The target is an ABM domain-containing protein.

Target sequence: MPFVQVVEYQTDRPDEVRRLSEEWTRDHPSPGPARVTLAEDRDKPGHFVMVAEFDSYEQAMAHSGRPETGAYAEQVRRLASGEPRYVNLEVAHQLA

Starting antibody Fv, numbered sequentially along each chain: VH: QITLKESGPTLVKPTQTLTLTCTFSGFSLRNIGLFVSWIRQPPGKALEWLASINFQDLKLYNPSLKSRLTVTKDTSKNQVVLTMTNMDPVDTATYYCARMWGLAFDYWGQGTLVTVSS VL: DIQMTQSPSSLSTSVGDRVTITCRASQDINSYLAWYQQKPGKAPKLLIYDASTLQSGVASRFSGSGSGTDFTFTISSLQPEDVATYFCQQALVASSTFGQGTKLEIK

Backbone model:
């Protein structure tokens, strides 16, 4: 996978974050990324990490420009206790 | 009210570097779905997209001009800056900044004419 | 990249006439197409996105249709203030490309 975006944030409303993710998956069964993983830090309750895997940087750019992506990101920002942190990664090595 | 405004030099000599600043208001780049883009239009010719940048520092450049272009942002000042190296008279154009939403351009600055003369 | 070809390049017609402009994409762009109006000395103005959706505040005489590679822009009844150049743009990928434009004049 040539490009990965990681988004991490803290929330006081972890159940709402899970509900939002479930609603998004139901309403968008074909996500733009090749795979999306949402996980909660085992040792830090309310700390979430989303890992979005893309086949290319161009596909990530197109996905980021879609209105539904912006709407979802805004809902996440409203649930976060601070500014979500974004990390943009070129894949150096990947094992299955 | 959403506005964008281009600023920078209007006359540049061949080989010099052009730097343009887009200052915008009424929206923030903090919305992931938004990009600010640079588009130019030579007199009497078609629009040509140059570069786009969003809050996450996702950047994309026109492949034919990629080696000459740099786009950066200052989110706290609501500014996006375009740098274009090695200017040539064929680069004479009106330069626009525009907001990209849904991968279309819903708000445009008034544009600035940049003349490159020998 | 995705090439956009407009026709005609210019058009002269009368107030009240129906105007039709076409745009062809070099590959399937689904319905991800936008139309712009540009008056002399002014920045472009977005009229239509997603091939057929009117931008807020745009007059209902403007419309768009099509999908895939062939798209049509229509002014149902030409008004004097519609004298402008009209451009299409593919909105499928972030590396945006524009049609060459259609210059519309009134006889």
């Amino acid at each position: 996978m040539p490009f990965v975006q990681v988004v991490e944030y803290q929330t006081d409303r972890p159940d709402e974050v899970r509900r939002l993710s479930e609603e998004w998956t139901r309403d968008h069964p074909s996500p733009g990324p090749a795979r999306v993983t949402l996980a909660e830090d085992r040792d830090k309750p309310g700390h979430f990490v989303m890992v979005a895997e893309f086949d290319s940087y161009e596909q990530a750019m197109a996905h980021s420009g879609r209105p539904e992506t912006g709407a979802y990101a805004e809902q996440v920002r409203r649930l976060a206790s601070g500014e979500p942190r974004y990390v943009n990664l070129e894949v150096a090595h990947q094992l299955a | 009210q959403i506005t964008l405004k281009e600023s920078g030099p209007t006359l540049v000599k061949p080989t010099q570097t052009l730097t343009l600043t887009c200052t915008f208001s009424g929206f923030s780049l903090r919305n992931i779905g938004l990009f600010v883009s640079w588009i130019r239009q030579p007199p009497g010719k078609a629009l040509e997209w140059l570069a786009s940048i969003n809050f996450q520092d996702l950047k994309l450049y026109n492949p034919s001009l990629k080696s000459r272009l740099t786009v950066t942002k200052d989110t706290s000042k609501n500014q996006v800056v375009l740098t274009m190296t090695n200017m040539d008279p064929v680069d004479t154009a009106t330069y626009y900044c525009a907001r990209m939403w849904g991968l279309a351009f819903d708000y445009w600055g008034q544009g600035t004419l940049v003349t490159v003369s020998s | 990249d995705i090439q956009m070809t407009q026709s005609p390049s210019s058009l002269s017609t009368s107030v009240g006439d129906r105007v039709t402009i076409t745009c062809r994409a070099s590959q399937d762009i689904n319905s991800y197409l936008a139309w712009y109006q540009q008056k002399p000395g002014k920045a472009p103005k977005l009229l239509i996105y997603d091939a057929s959706t009117l931008q807020s505040g745009v007059a209902s005489r403007f419309s768009g249709s099509g999908s895939g590679t062939d798209f049509t822009f229509t002014i149902s009844s030409l008004q004097p203030e519609d004298v402008a150049t009209y451009f299409c743009q593919q909105a499928l990928v972030a590396s945006s490309t524009f049609g060459q434009g259609t210059k519309l004049e009134i006889k």

All structures and outcomes below are model predictions, and none has been checked by experiment.

Variant 1 makes the replacement light-chain A94→V in CDR-L3, where the alanine rests against target M61. It is expected to be a stronger binder than the starting design. Valine keeps the M61 contact, and its extra methyl groups probably fit more snugly against the nonpolar methionine. Nearby, heavy-chain L60 shifts from target M61 to E58, and heavy-chain F35 loses touch with target S64. This variant becomes the template, meaning the best design so far, on which further replacements are made.

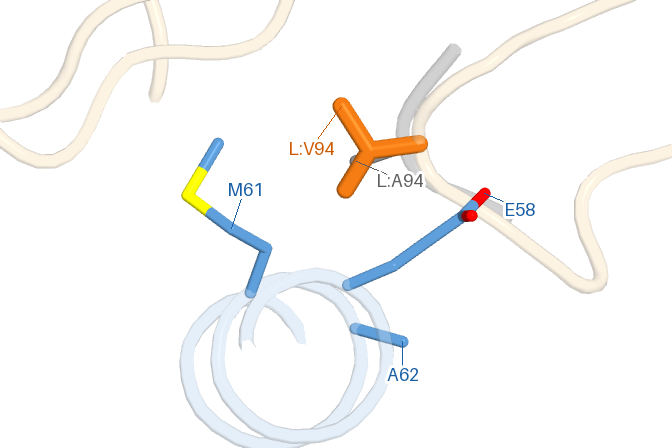
Light-chain A94→V with target E58, M61 and A62; the old side chain is gray, the new one orange and the target residues blue. Dashes in these pictures mark polar contacts in a single prediction; the text follows the consensus of the predictions, so the two can differ.

Variant 2 tries heavy-chain L58→V in CDR-H2, where the leucine lies against target Y57, M61 and N88. A much weaker binder is expected, so the template keeps leucine. No reliable bound arrangement emerges, which leaves the cause uncertain. Valine branches right beside the backbone, and that shape may suit this loop poorly.

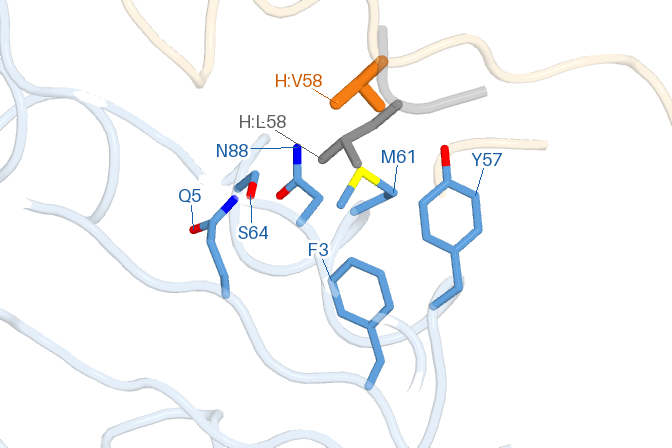
Heavy-chain L58→V with target residues including Y57, M61 and N88.

Variant 3 combines heavy-chain L103→Y/light-chain Y32→F. The leucine, in CDR-H3, sits against target A62, G65 and R66, and the tyrosine, in CDR-L1, also leans on R66. The pair is expected to give a much weaker binder and is dropped. The antibody cannot be placed on the target with confidence. A ring may be too bulky for the leucine's spot at the end of the target helix, or the lost light-chain hydroxyl may matter.

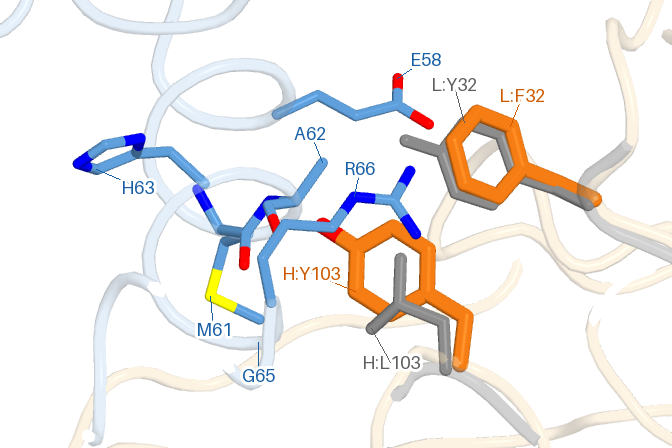
Heavy-chain L103→Y/light-chain Y32→F laid onto the template's pose, with target residues including A62, G65 and R66.

Variant 4 carries light-chain Y32→E alone, exchanging the ring that lies against target R66 for an acidic side chain. This is expected to be a far weaker binder, and tyrosine stays. Pairing glutamate with arginine looks attractive on paper, but no trustworthy complex is predicted. A plausible reading is that the arginine is better served here by a broad ring to lie against than by an opposite charge.

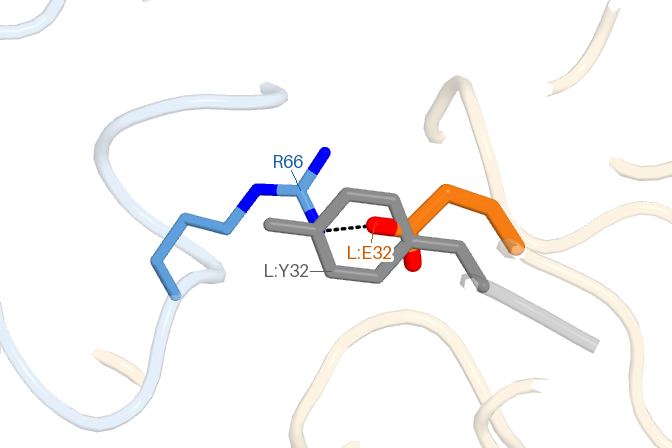
Light-chain Y32→E with target R66.

In variant 5 the replacements are heavy-chain L58→F/G102→W. The leucine contacts target Y57, M61 and N88, while the CDR-H3 glycine only grazes target G65, R66 and P67. The expectation is a much weaker binder, and neither replacement is kept. There is no dependable structure to inspect. Tryptophan could well crowd a place where the two backbones approach closely, though its effect is not isolated.

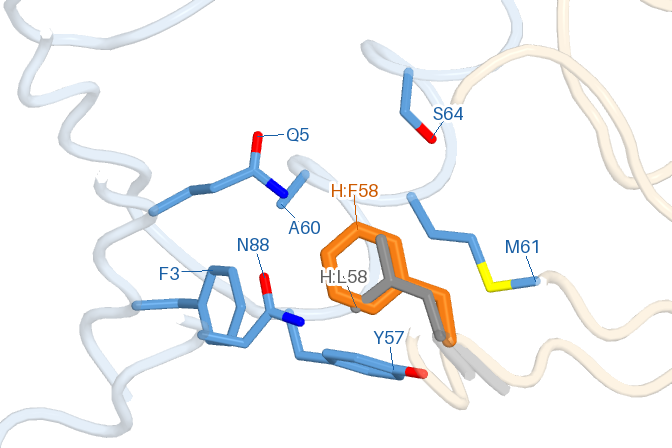
Heavy-chain L58→F with target residues including Y57, A60, M61 and N88.

Variant 6 uses light-chain Y32→Q, putting a neutral amide in place of the ring beside target R66. It is expected to be a much weaker binder, leaving the template unchanged. Glutamine finds no lasting contact, and R66 also loses its packing with heavy-chain L103 and its hydrogen bonds to the backbone of light-chain A91 and L92. New heavy-chain contacts with target F3, M61 and S64 do not compensate. The tyrosine therefore seems to hold the arginine where other antibody residues can reach it.

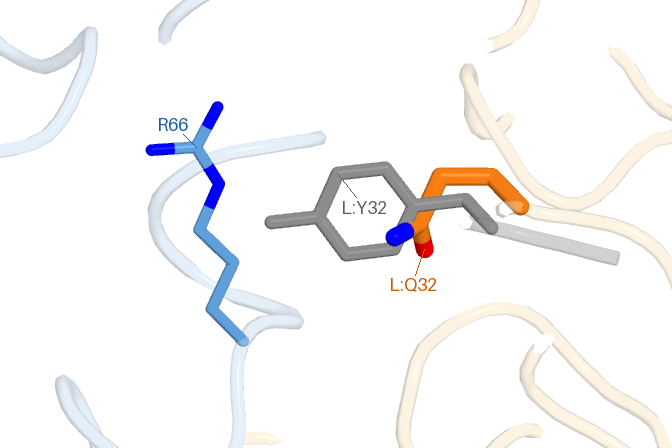
Light-chain Y32→Q with target R66.

Variant 7 pairs heavy-chain L58→F/light-chain S95→T. The leucine touches target Y57, M61 and N88, and the CDR-L3 serine hydrogen-bonds to target E58. A weaker binder is expected, so both are set aside. Phenylalanine keeps the leucine's partners and adds target F3, whereas threonine only brushes E58. The missing hydrogen bond or the added bulk could be responsible; either way, reaching another target residue does not guarantee a gain.

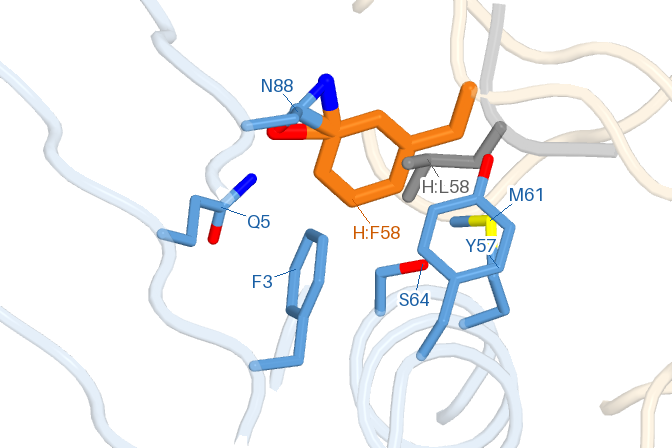
Heavy-chain L58→F with target residues including F3, Y57, M61 and N88.

Variant 8 brings together heavy-chain Q56→N/light-chain Y32→W. The CDR-H2 glutamine hydrogen-bonds to target Q5 and rests on Y86, while the tyrosine flanks target R66. This combination is expected to be a far weaker binder and is not retained. Asparagine still meets Y86 but loses the Q5 bond, and tryptophan still covers R66. In the heavy chain, N31 gains a hydrogen bond to the backbone of target G70, F55 reaches target Y86, and F35 leaves target G65. These mixed changes do not explain so large a drop.

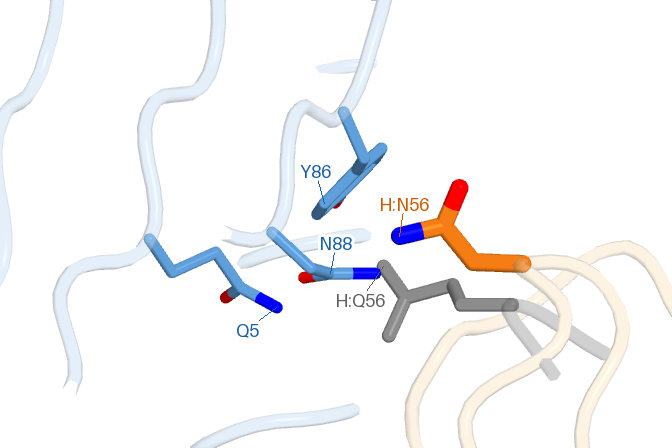
Heavy-chain Q56→N with target Q5, Y86 and N88.

Variant 9 is heavy-chain K59→M, at a CDR-H2 position whose backbone hydrogen-bonds to target Y57. It is expected to be about as strong a binder as the template, which stays as it is. Methionine makes the same bond, as is reasonable for an interaction that does not use the side chain.

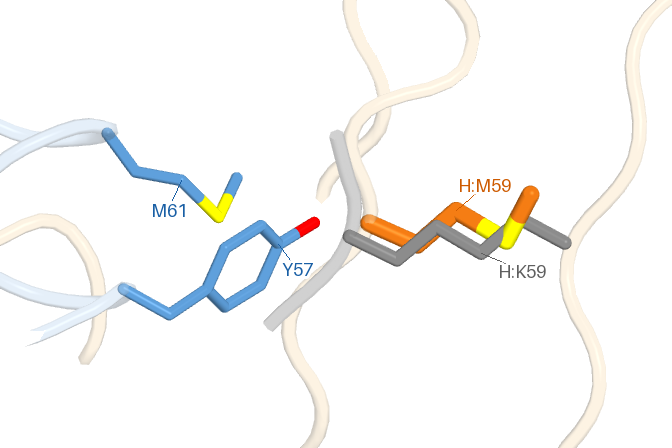
Heavy-chain K59→M with target Y57 and M61.

Variant 10 introduces heavy-chain N54→Y/light-chain A91→D. The CDR-H2 asparagine just reaches target S64, and the CDR-L3 alanine bonds to target R66 through its backbone. Neither a stronger nor a weaker binder is expected, and the pair is not carried forward. Tyrosine settles against S64, while aspartate keeps the backbone bond without forming a salt bridge to R66. Heavy-chain I32, F55 and Q56 gain contacts with target R77, Y86 and N88, respectively. Why these additions bring no benefit is unclear.

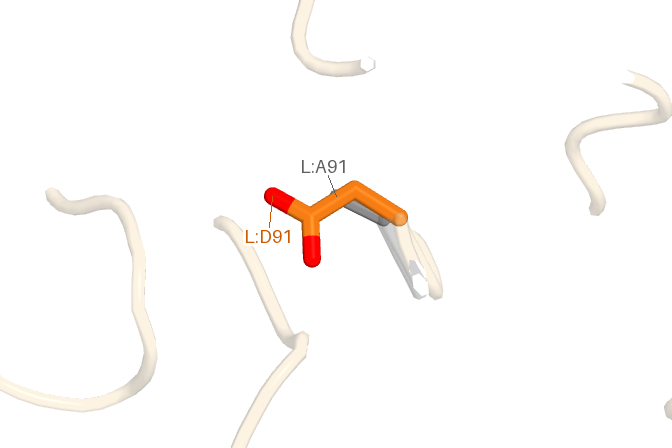
Light-chain A91→D, with no target residue close enough to be drawn.

Variant 11 has heavy-chain W101→K/light-chain V94→I. The CDR-H3 tryptophan lies on target P67, and the valine on target M61. The result is expected to be a much weaker binder, so the template stands. Its binding geometry is uncertain. Proline packs well against aromatic faces, which lysine lacks, but isoleucine might also overfill the space beside M61.

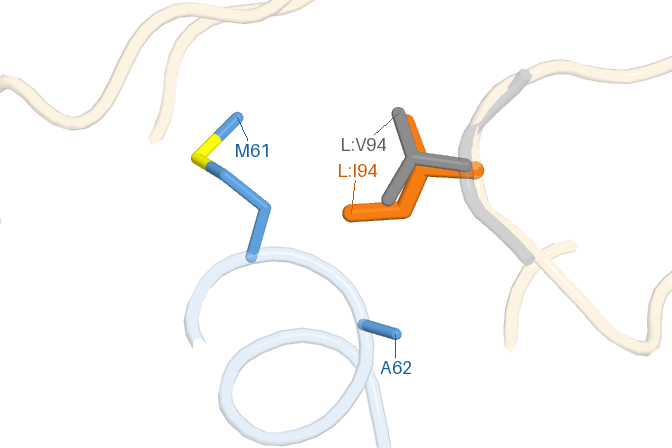
Light-chain V94→I with target M61 and A62.

Variant 12 makes heavy-chain K59→L/W101→Y, replacing the lysine whose backbone bonds to target Y57 and the tryptophan that covers target P67. A stronger binder is expected, and both replacements join light-chain V94 in the template. Leucine preserves the backbone bond, and tyrosine preserves the proline contact. Heavy-chain L60 regains target M61, while light-chain S95 loses its bond to target E58. A smaller aromatic ring may fit the proline better, although the leucine could contribute too.

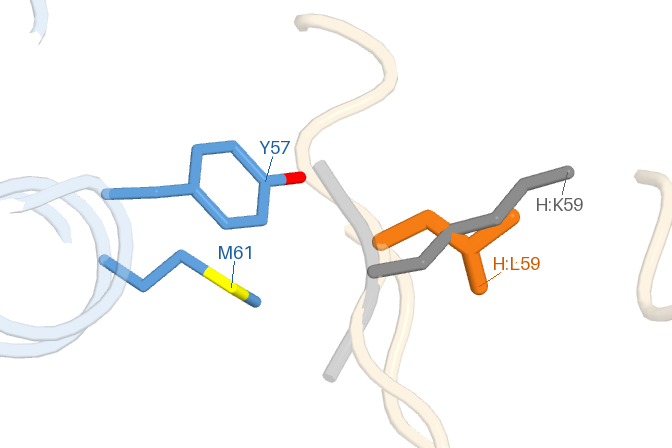
Heavy-chain K59→L with target Y57 and M61.

Variant 13 tests heavy-chain L103→F, at the leucine that meets target A62, G65 and R66. This single replacement is expected to make a far weaker binder, and leucine is retained. No convincing complex is obtained. Together with the tyrosine in variant 3, this suggests that a rigid aromatic ring does not fit so close to the target backbone.

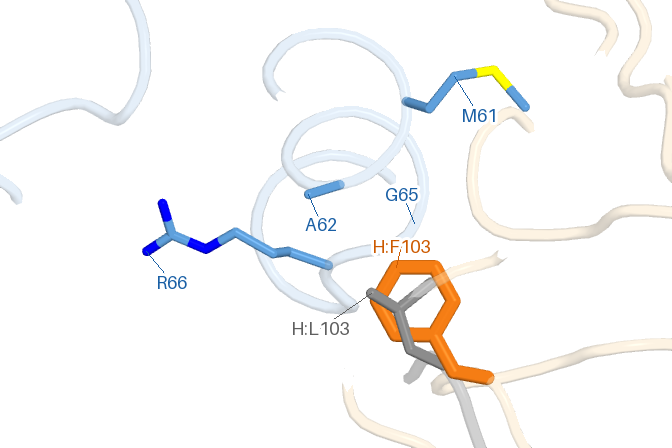
Heavy-chain L103→F with target M61, A62, G65 and R66.

Variant 14 combines heavy-chain S52→L/light-chain V94→G. Both positions face target M61, which the CDR-H2 serine touches lightly and the valine presses against. Expect a much weaker binder; neither replacement is adopted. The predicted placement is too doubtful to give contacts. Glycine removes the side chain that helps in variant 1, and leucine may crowd the methionine from the heavy-chain side.

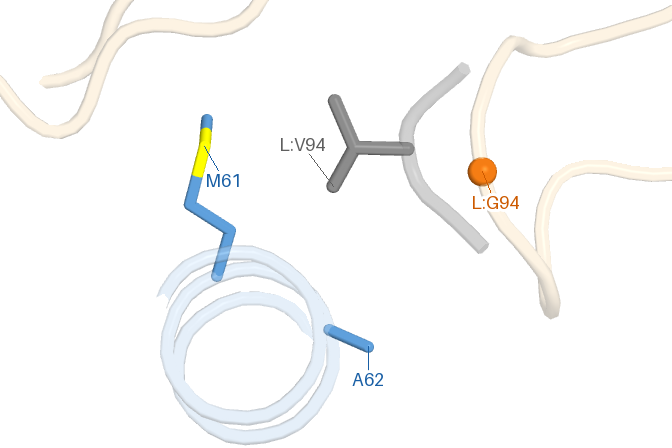
Light-chain V94→G laid onto the template's pose, with target M61 and A62.

Variant 15 is light-chain A91→Y, where the alanine's backbone hydrogen-bonds to target R66. It is expected to be a far weaker binder, so alanine remains. The model finds no reliable way to seat the antibody. Since aspartate is tolerated in variant 10, size is the likelier problem, with the large ring perhaps displacing the loops around R66.

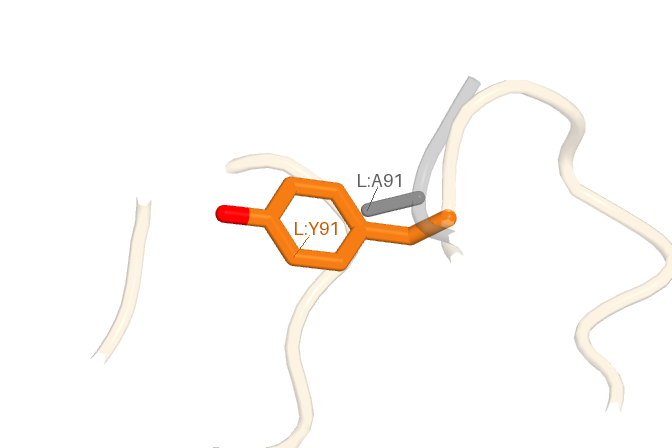
Light-chain A91→Y, with no target residue near enough to be shown.

Variant 16 carries heavy-chain Q56→N/L58→G. In the current template, the glutamine rests on target Y86 and makes a backbone hydrogen bond to N88, and the leucine contacts target Y57, M61 and N88. This variant is expected to be a stronger binder and becomes the template. Asparagine keeps Y86, while glycine only skims Y57 and M61. Heavy-chain I32 gains packing and a backbone hydrogen bond with target E74, heavy-chain F55 picks up Y86, and heavy-chain F35 loses target G65.

Removing the leucine side chain may let CDR-H2 and neighboring CDR-H1 settle differently. Heavy-chain Q56→N also appears in variant 8, with the opposite outcome, so the accompanying changes seem to matter. Neither replacement can take the credit alone.

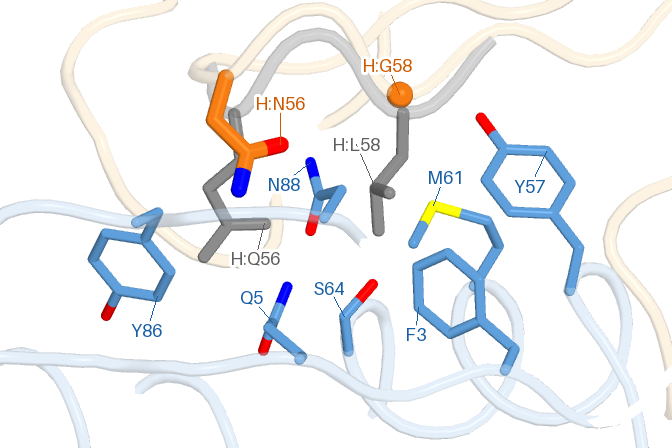
Heavy-chain Q56→N/L58→G with target residues including Y57, M61, Y86 and N88.

Variant 17 tries heavy-chain I32→W/L103→D. The CDR-H1 isoleucine lies along target A73, E74 and R77, with a backbone bond to E74, and the leucine meets target A62, G65 and R66. A much weaker binder is expected, and the pair is discarded. Without a credible bound structure, either could be at fault: tryptophan may be too large against the helix, and aspartate puts a charge where a nonpolar side chain fits.

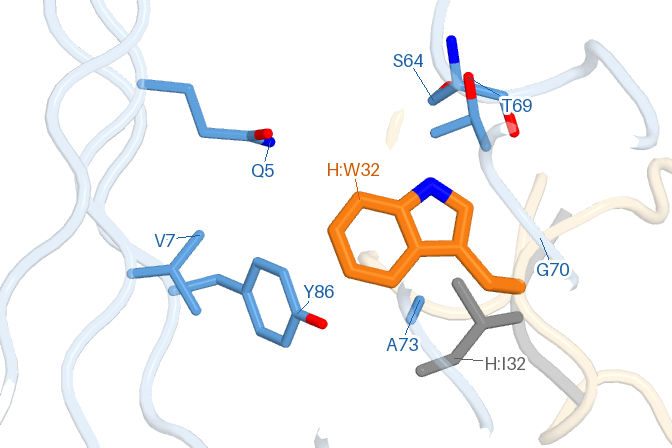
Heavy-chain I32→W with target residues including G70, A73 and Y86.

Variant 18 makes light-chain V93→Y/S95→K in CDR-L3. The valine rests against target E58, and in this template the serine again hydrogen-bonds to it. The variant is expected to be a binder of about equal strength, so the template is kept. Tyrosine makes only glancing contact with target E58, Q59 and A62, and lysine finds no stable partner despite the nearby glutamate. These E58 contacts appear dispensable, in line with variant 12.

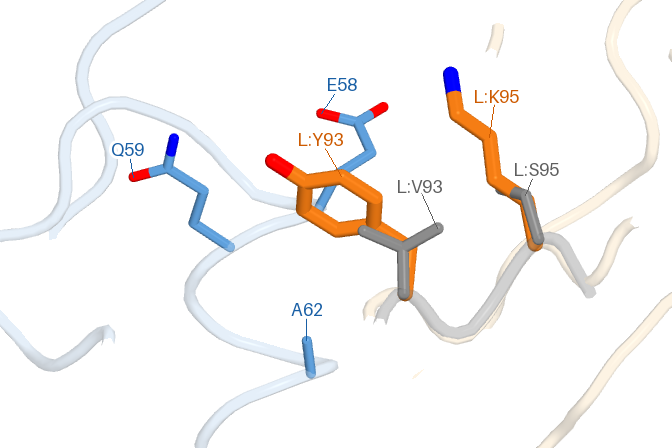
Light-chain V93→Y/S95→K with target E58, Q59 and A62.

The best design overall is variant 16, which carries heavy-chain Q56→N/L58→G/K59→L/W101→Y and light-chain A94→V. It is expected to be a much stronger binder than the starting design, and its interface is predicted with confidence.

Final sequence: VH: QITLKESGPTLVKPTQTLTLTCTFSGFSLRNIGLFVSWIRQPPGKALEWLASINFNDGLLYNPSLKSRLTVTKDTSKNQVVLTMTNMDPVDTATYYCARMYGLAFDYWGQGTLVTVSS VL: DIQMTQSPSSLSTSVGDRVTITCRASQDINSYLAWYQQKPGKAPKLLIYDASTLQSGVASRFSGSGSGTDFTFTISSLQPEDVATYFCQQALVVSSTFGQGTKLEIK

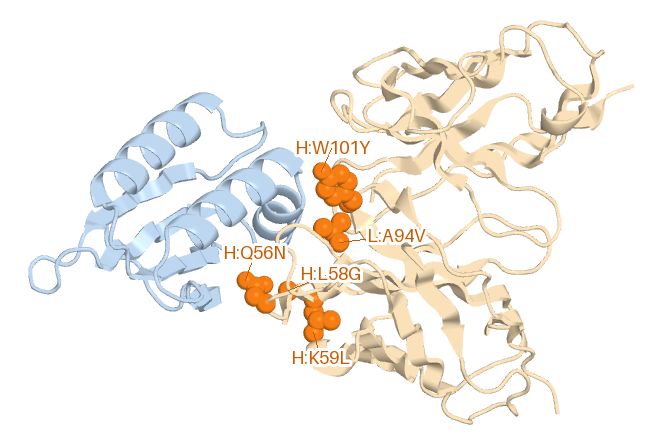
The whole final complex, with the target pale blue, the antibody pale orange and the side chains that differ from the start as orange spheres.

Against this target, the predictions favor close nonpolar packing around M61, supplied by light-chain V94 and heavy-chain F35 and L60. At target R66 they favor tyrosine at light-chain 32, leucine at heavy-chain 103, and backbone hydrogen bonds from light-chain 91 and 92, with a small side chain at 91. Next to these, heavy-chain G102 bonds backbone to backbone with target G65, and an aromatic ring at heavy-chain 101, tyrosine in the best design, covers target P67.

Elsewhere, the favored arrangement has heavy-chain I32 against the target helix at A73, E74 and R77, and heavy-chain F55 and N56 on target Y86, accompanied by glycine at heavy-chain 58. Heavy-chain 59 meets target Y57 through its backbone and accepts several side chains, and light-chain 93 and 95 also show some freedom.

The predictions argue against aromatic rings at heavy-chain 103 or light-chain 91, glutamate or glutamine at light-chain 32, and valine at heavy-chain 58. With less certainty, because they occur only in pairs, they also disfavor tryptophan at heavy-chain 32 or 102, charges at heavy-chain 101 or 103, other rings at light-chain 32, and glycine or isoleucine at light-chain 94.